Interviewer: The starting design is a 73-residue minibinder against a PIN domain-containing protein from Nocardia.

The target sequence is: MILYLDASAIVTETTGRPPARALSAYMKRNLSARLATSVIGFVESVRGCADYGDYPGLMRDLDNRYAKIPVTDRICDLATYLPRRMKSADAIHLASAMQLERELLALVTYDDQMADVAHQLGLPVAMPGKE

The starting binder is: NDDDDDENLDYNSPRGRAIRAALRSFFDAARDDPDVDIDELEAAADEFGKTLPSRFRWHHRAVKLQIQIRRQQ

Here is the predicted structure of the unmutated complex.
Amino acid sequence: MILYLDASAIVTETTGRPPARALSAYMKRNLSARLATSVIGFVESVRGCADYGDYPGLMRDLDNRYAKIPVTDRICDLATYLPRRMKSADAIHLASAMQLERELLALVTYDDQMADVAHQLGLPVAMPGKE
Amino acid sequence: NDDDDDENLDYNSPRGRAIRAALRSFFDAARDDPDVDIDELEAAADEFGKTLPSRFRWHHRAVKLQIQIRRQQ
Repeated sequence: MILYLDASAIVTETTGRPPARALSAYMKRNLSARLATSVIGFVESVRGCADYGDYPGLMRDLDNRYAKIPVTDRICDLATYLPRRMKSADAIHLASAMQLERELLALVTYDDQMADVAHQLGLPVAMPGKE
Repeated sequence: NDDDDDENLDYNSPRGRAIRAALRSFFDAARDDPDVDIDELEAAADEFGKTLPSRFRWHHRAVKLQIQIRRQQ
């Protein structure tokens, strides 16, 4: 089983900002699950964390902890079917999680719009501490 | 209808491209056609989905979501 974290979730865990305690507890309850994100998620997380402090070696730490999902032709095509109100990066995250199929335990995100679209499509979604 | 292995259908084969074109047509009509009969569109999309290879199921669900969005406008 796989937990897919988007950049909002990774930034929350990395920076320790609320609701990081609930997110950490959720991830500890699911230690048997592997972690994954998109290749764009690494870039977004490093850039996003910079707003909150210095995180030297963050890309190396993420590479050690997360499987990196490439943006394939199939993911790109699927992302174009997602509602236009979604930013392109969010659509790629959602499509990447959808392609995991039955391997996906949950999409973990704090973006309300992404979570709402995931729910409408029947994709398992978690927002630990924000429910 | 071809009974080729749904999980192994080449996404970029002539058949795969035809399926994607049809799914795109349903999606674009739901989103963009001001005169679309949304009930007829949904019925046609559902009929097309009956023979759809499983690798396109998320595309079909996204088409259905766009139809739902259209009904709420």

How does it sit?

Designer: The structures and outcomes here all come from computational predictions of the interface, not from measurements. Binder helices 1 and 3 surround target Y81 with L23, R24, F27, H59, A62 and V63. Binder Y11, R24 and H59 make polar contacts with target D77. Along helix 3, W58 lies against target L78, M98, L121 and L123, R57 pairs with target E101, and L65 and I69 cover target P83. This is our initial working design, and each variant is made from, and compared with, the working design of the moment.

Interviewer: What happens with R20W and R55A?

Designer: Computed binding goes down sharply. In helix 1, W20 rests on target D77, which the arginine only grazes. Loop residue A55 removes a positive charge near target R74 and makes a backbone hydrogen bond to it. However, binder Y11 loses its hold on D77, and binder L23 leaves target Y81. The bulky ring may displace a better partner.

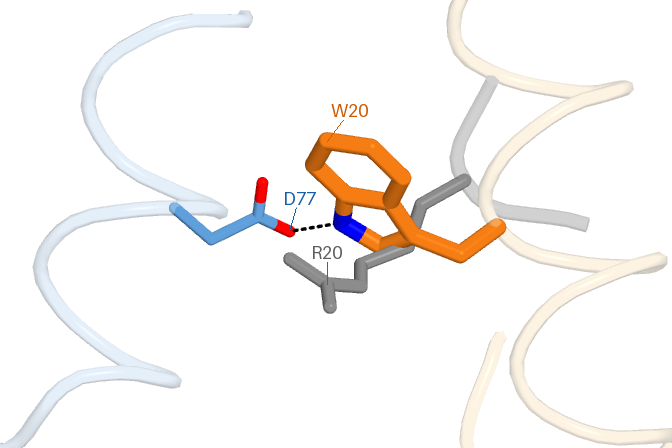
R20W beside target D77, with the old side chain in gray, the new one in orange and target residues in blue. Each close-up shows one of several predicted models, with close polar atoms joined by dashes; some don't hold up in repeat predictions, and the text doesn't count them.

Interviewer: And R20L with W58L?

Designer: That variant is a much poorer predicted binder. Position 20 stays at the fringe. Binder L58 touches target L78, Q99 and E101, but lacks tryptophan's packing against M98, L121 and L123 and its hydrogen bonds to E101 and the M98 backbone. A leucine side chain cannot donate a hydrogen bond, which may be part of the cost.

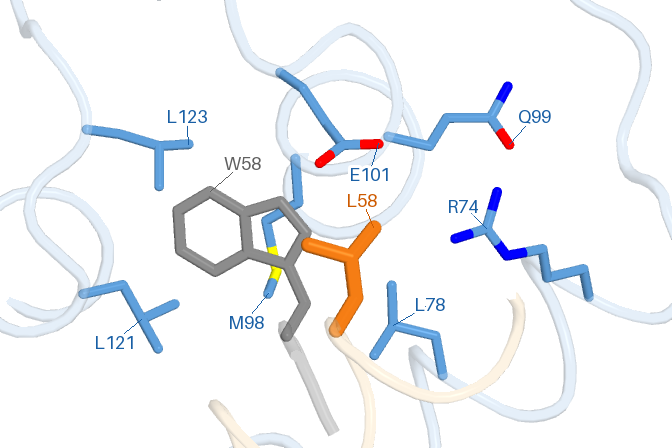
W58L among target L78, M98, Q99, E101, L121 and L123.

Interviewer: What about L23V and V63I?

Designer: The modelled interaction gets weaker. Binder V23 still meets target Y81, but I63 has no stable contact. Loosening the enclosure of that ring may outweigh the polar contacts gained elsewhere, including a salt bridge from binder R20 to target D77.

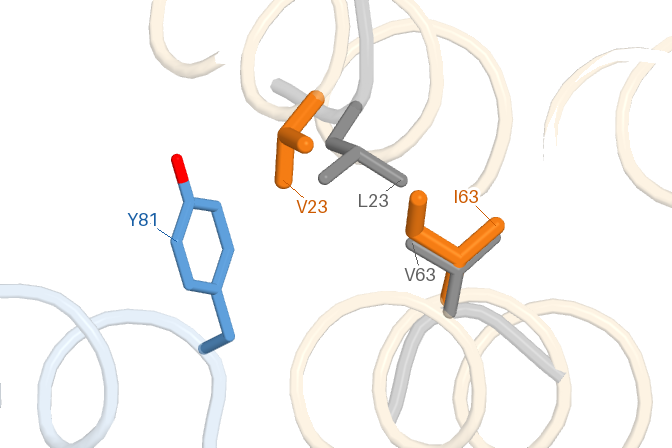
L23V and V63I around target Y81.

Interviewer: How do R24E and F27Y fare?

Designer: They are computed to be strongly unfavorable. Binder Y27 lies against target Y81 as phenylalanine does. Binder E24 keeps only a backbone hydrogen bond to Y81, giving up packing there, the salt bridge to target D77 and the hydrogen bond to target T80. Putting an acid near an acid is the likelier problem.

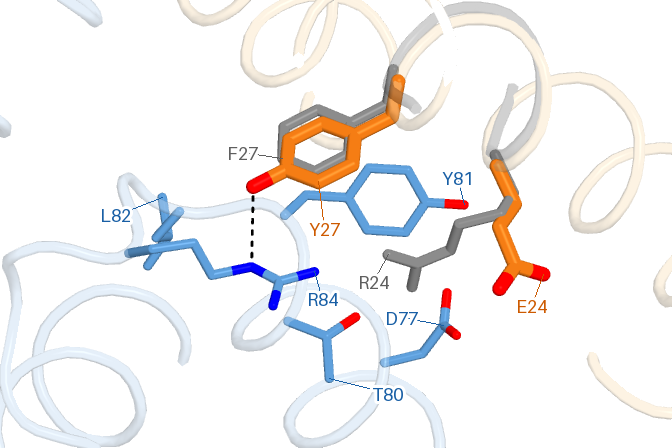
R24E and F27Y near target D77, T80 and Y81.

Interviewer: What do R20E and R31H do?

Designer: Computed binding goes down. In helix 1, H31 replaces a like-charge encounter with target R84 with a hydrogen bond. But binder E20 brings negative charge toward target D77, and binder Y11 lets go of that aspartate, which plausibly outweighs any benefit.

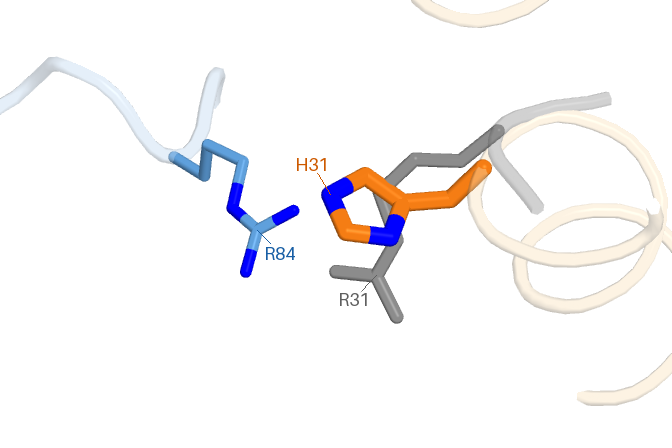
R31H next to target R84.

Interviewer: Suppose the changes are R24Y and V63A.

Designer: The result is a far poorer predicted binder. The changes remove the arginine that engages target D77, T80 and Y81 and shorten another neighbor of Y81. The binder cannot be placed reliably, so there are no trustworthy new contacts to interpret.

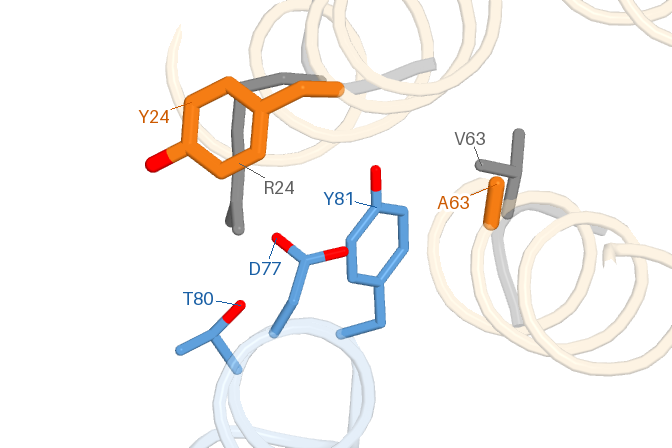
R24Y and V63A with target D77, T80 and Y81.

Interviewer: And R31K together with A62S?

Designer: Computed binding is essentially unchanged, so neither is kept. Binder K31 still holds a positive charge near target R84, though it no longer packs there. Binder S62 touches target Y81 as alanine does, suggesting that a small polar group fits.

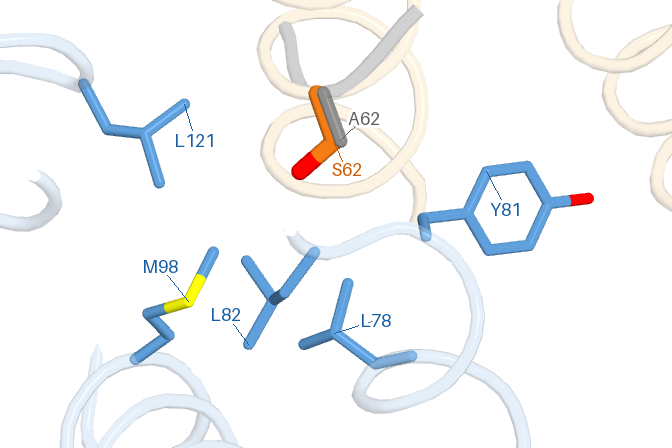
A62S amid target L78, Y81, L82, M98 and L121.

Interviewer: What comes of W58S and I69L?

Designer: The modelled interaction stays about as strong, and the working design stands. Binder S58 loses target L121, L123 and E101, but still touches L78 and M98 and hydrogen-bonds to the M98 backbone. Binder L69 only brushes target P83. Elsewhere, binder R61 loses its bond to target L121, while binder N12 gains one to target D73. Keeping the M98 contact may matter more than size at position 58.

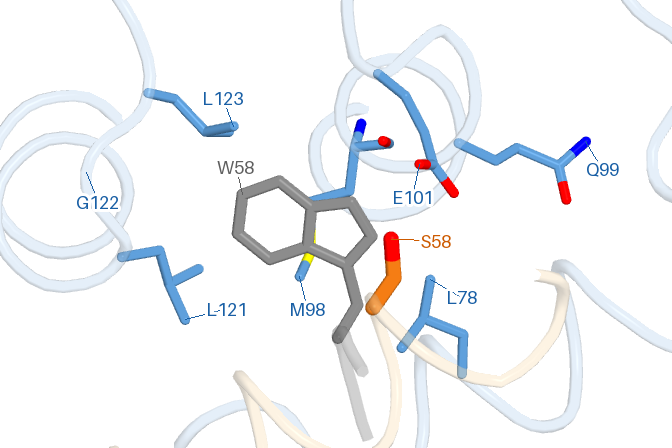
W58S with target L78, M98, E101, L121 and L123.

Interviewer: How about W58D with A62V?

Designer: This pair is computed to be very unfavorable. Binder D58 forms a salt bridge with target R74, but sits near the negative E101 and lacks the bond to the M98 backbone. Binder V62 reaches beyond target Y81 to L78 and M98, while binder L23 and I69 lose their packing. Repulsion, crowding or both could be responsible.

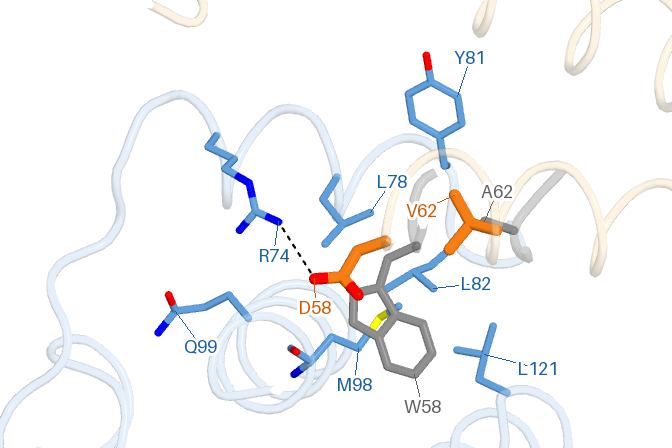
W58D and A62V near target R74, L78, Y81 and M98.

Interviewer: What is the effect of R55K and L65M?

Designer: They make a poorer predicted binder. Binder K55 hardly reaches target R74. Binder M65 keeps leucine's contacts with target P83, Q120 and L121 and adds V117, but binder I69 comes off P83. The longer side chain may disturb its neighbor one helical turn away.

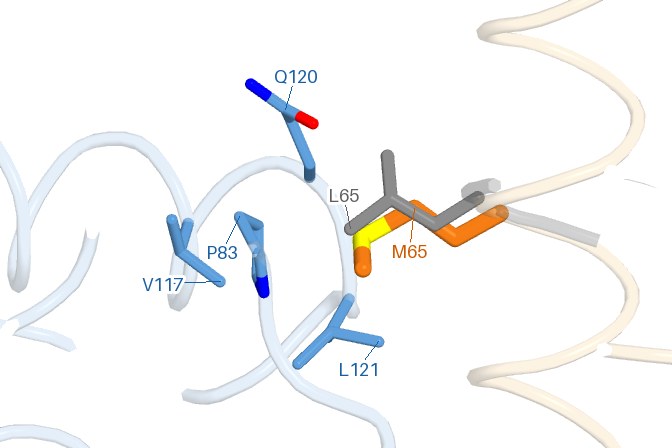
L65M against target P83, V117, Q120 and L121.

Interviewer: And R31Q with L65A?

Designer: The modelled interaction gets much weaker. Binder Q31 sheds the like charge and hydrogen-bonds to the backbone of target R84. Binder A65, though, loses target P83 and only skims Q120 and L121, and binder I69 also leaves P83. Target D77 switches its salt bridge from binder R24 to R20. I suspect the uncovered hydrophobic patch matters most.

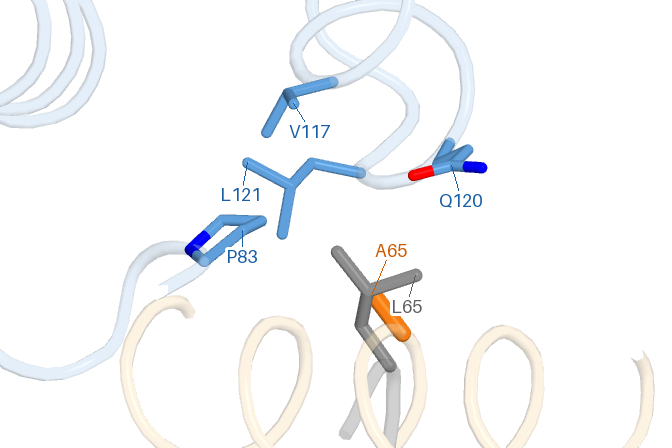
L65A facing target P83, V117, Q120 and L121.

Interviewer: Where do Y11L and F27Y lead?

Designer: To a comparable predicted binder, which is not carried forward. Loop residue L11 keeps contact with target R74 but loses D77, and binder Y27 stays on target Y81. Binder R20 again takes over the D77 salt bridge from R24, so that aspartate seems able to exchange partners.

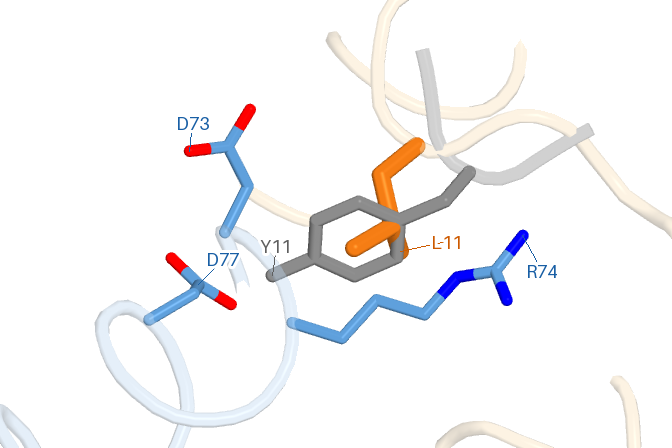
Y11L beside target D73, R74 and D77.

Interviewer: What if R31Q comes with R61Y?

Designer: That is computed to be roughly neutral, and neither change stays. Binder Q31 rests against target R84 without the repulsion, while Y61 in helix 3 gives up arginine's hydrogen bond to the target L121 backbone. The effects may cancel, or both may be small.

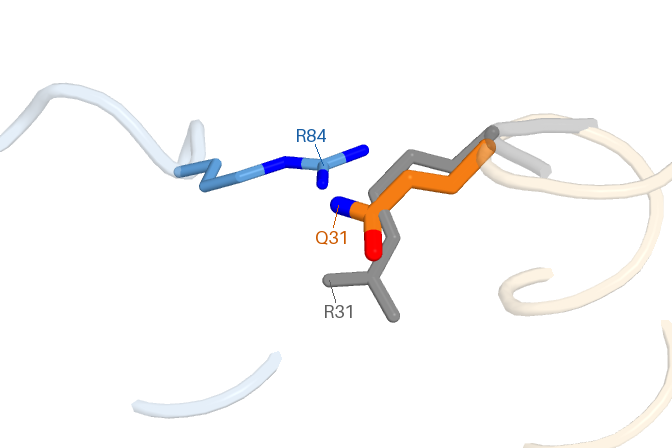
R31Q alongside target R84.

Interviewer: What happens with R55Q and H59F?

Designer: Computed binding goes up, and this variant becomes the working design. Binder Q55 removes a positive charge beside target R74. In helix 3, F59 gives up histidine's hydrogen bond to target D77 but packs against R74 and D77 as well as L78 and Y81. Binder R20 gains a salt bridge to D77. Broader packing and less repulsion probably suit this target helix, though their contributions cannot be separated.

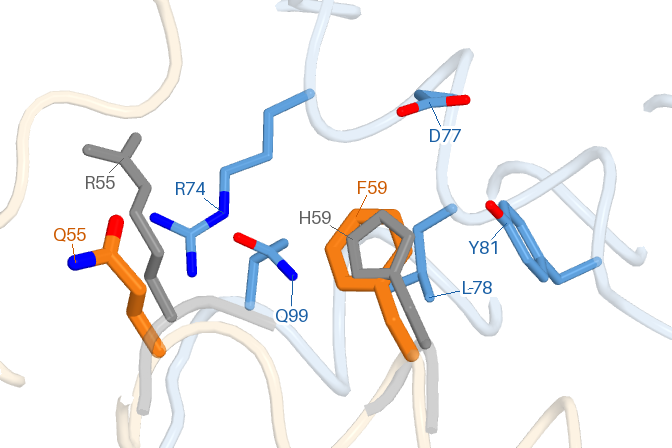
H59F and R55Q with target R74, D77, L78 and Y81.

Interviewer: From there, what do F27V and R57K do?

Designer: The modelled interaction gets weaker. Binder V27 still touches target Y81, but K57 loses arginine's salt bridge to target E101, perhaps through shorter reach, and binder W58 slips off target L78. New hydrogen bonds from binder R31 to the target backbone apparently do not compensate.

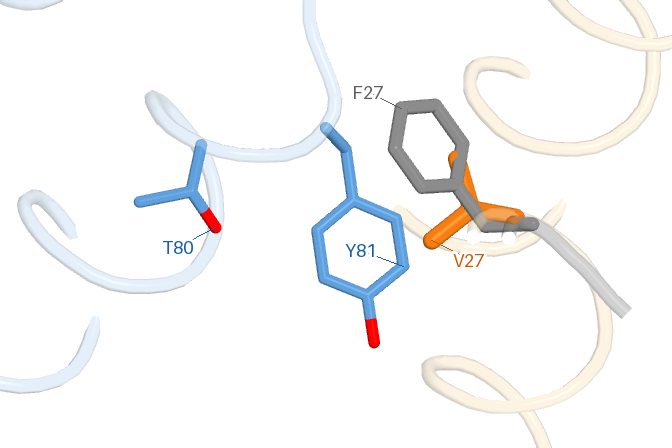
F27V near target T80 and Y81.

Interviewer: And R20K with A62I?

Designer: The combination is computed to be unfavorable. Binder K20 preserves the salt bridge to target D77. Binder I62 extends from target Y81 to L78, L82, M98 and L121, yet binder L23 loses Y81 and binder R24 loses its hydrogen bonds to target T80 and Y81. Extra bulk here may wedge helix 1 away.

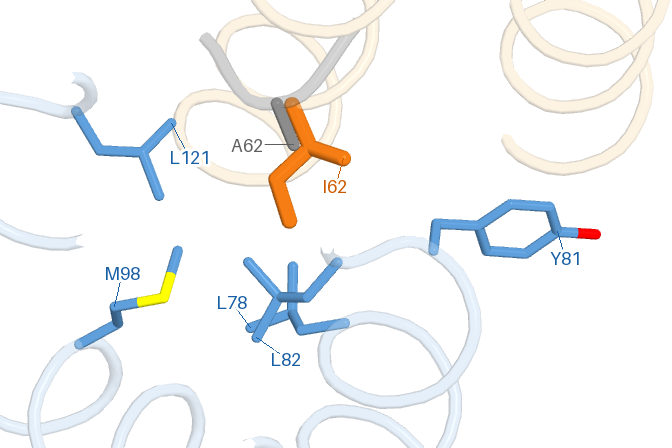
A62I among target L78, Y81, L82, M98 and L121.

Interviewer: How do Q55V and A62G compare?

Designer: Computed binding holds about level, so the working design is unchanged. Binder V55 settles against target R74, which glutamine only grazes, while G62 retains little contact with target Y81. A small packing gain may offset a small loss.

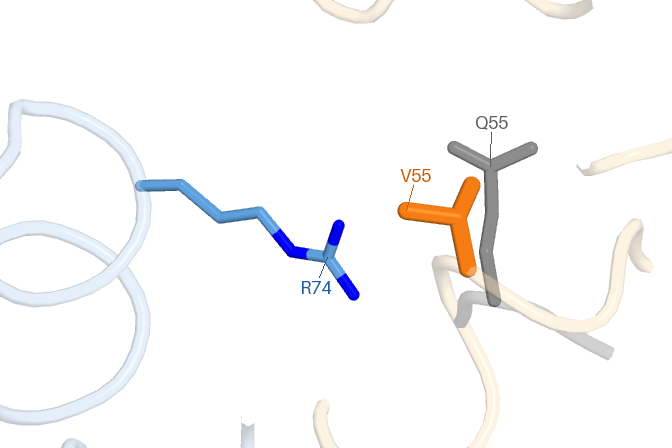
Q55V beside target R74.

Interviewer: What about R24K and V63Y?

Designer: That is a much poorer predicted binder. Despite its positive charge, binder K24 keeps only the backbone hydrogen bond to target Y81, losing D77 and T80. Binder Y63 finds no lasting partner, and binder A62 comes off Y81. Lysine may be unable to mimic arginine's forked tip, or the tyrosine may be too large.

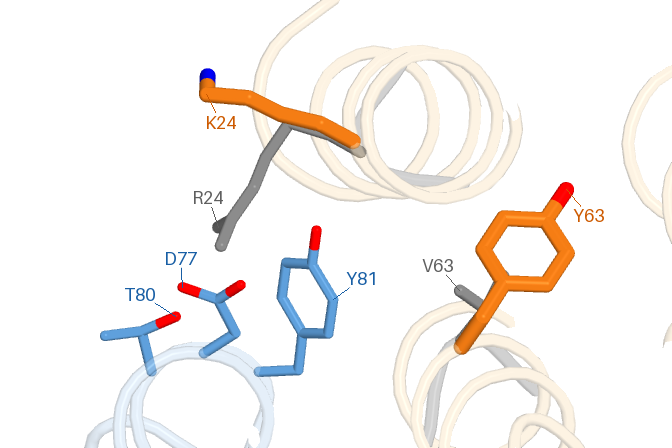
R24K and V63Y around target D77, T80 and Y81.

Interviewer: And Q55T with V63L?

Designer: The modelled interaction gets stronger, and both changes join the working design. The contacts do not readily explain why. Binder T55 only brushes target R74, and L63 lacks valine's contact with target Y81. Binder R31 gains a hydrogen bond to the target T80 backbone, but binder L23 leaves Y81, and binder R24 loses its bonds to target D77 and T80.

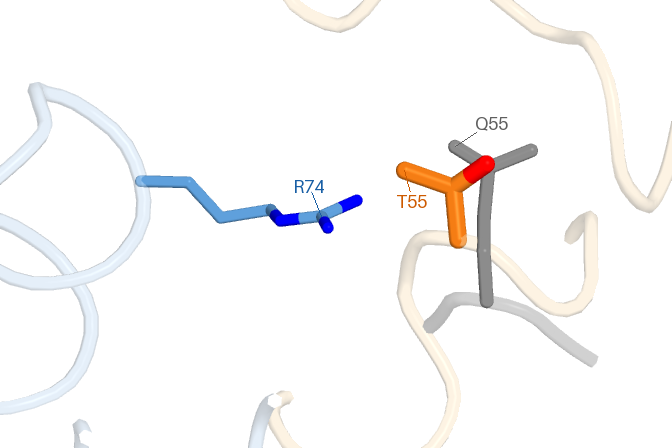
Q55T next to target R74.

Interviewer: Which design comes out best overall?

Designer: The one carrying R55T, H59F and V63L relative to the start. It is a far better predicted binder than the starting design, with a confidently modelled interface.

Its sequence is: NDDDDDENLDYNSPRGRAIRAALRSFFDAARDDPDVDIDELEAAADEFGKTLPSTFRWFHRALKLQIQIRRQQ

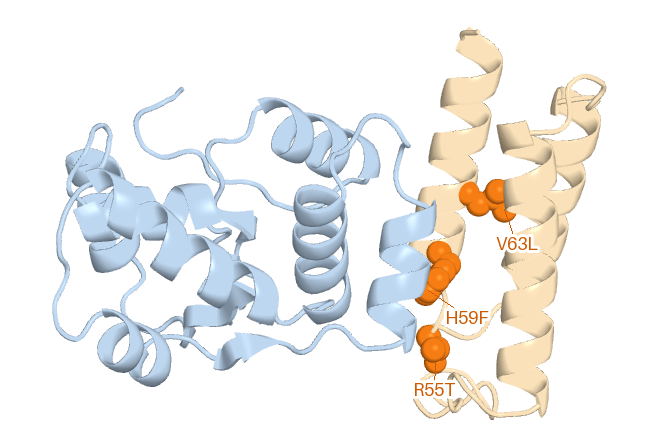
The whole final complex, with the target in pale blue, the binder in pale orange and side chains that differ from the start as orange spheres.

Interviewer: So what does this target want from a binder?

Designer: Because the changes come in pairs, preferences at single positions are inferences. The predictions favor a hydrophobic center, with aromatic binder residues at 27 and 59 against target Y81, binder W58 on target M98, L121 and L123, and binder L65 and I69 over target P83. Position 58 seems to need a hydrogen-bond donor for the M98 backbone, position 62 a small residue, and position 63 does best as leucine, for unclear reasons.

Around that center, they favor complementary charges: binder R20 with target D77, binder R57 with target E101, and binder D32 with target R84. Binder Y11, R31 and R61 add hydrogen bonds but appear replaceable, and an uncharged polar residue at 55 suits the neighborhood of target R74.

They disfavor acids facing target D77 or E101, branched bulk at binder position 62, and shortening or lengthening binder L65. They also favor keeping binder R24: although its salt bridge is absent from the final design, every variant that replaces it is a much poorer predicted binder.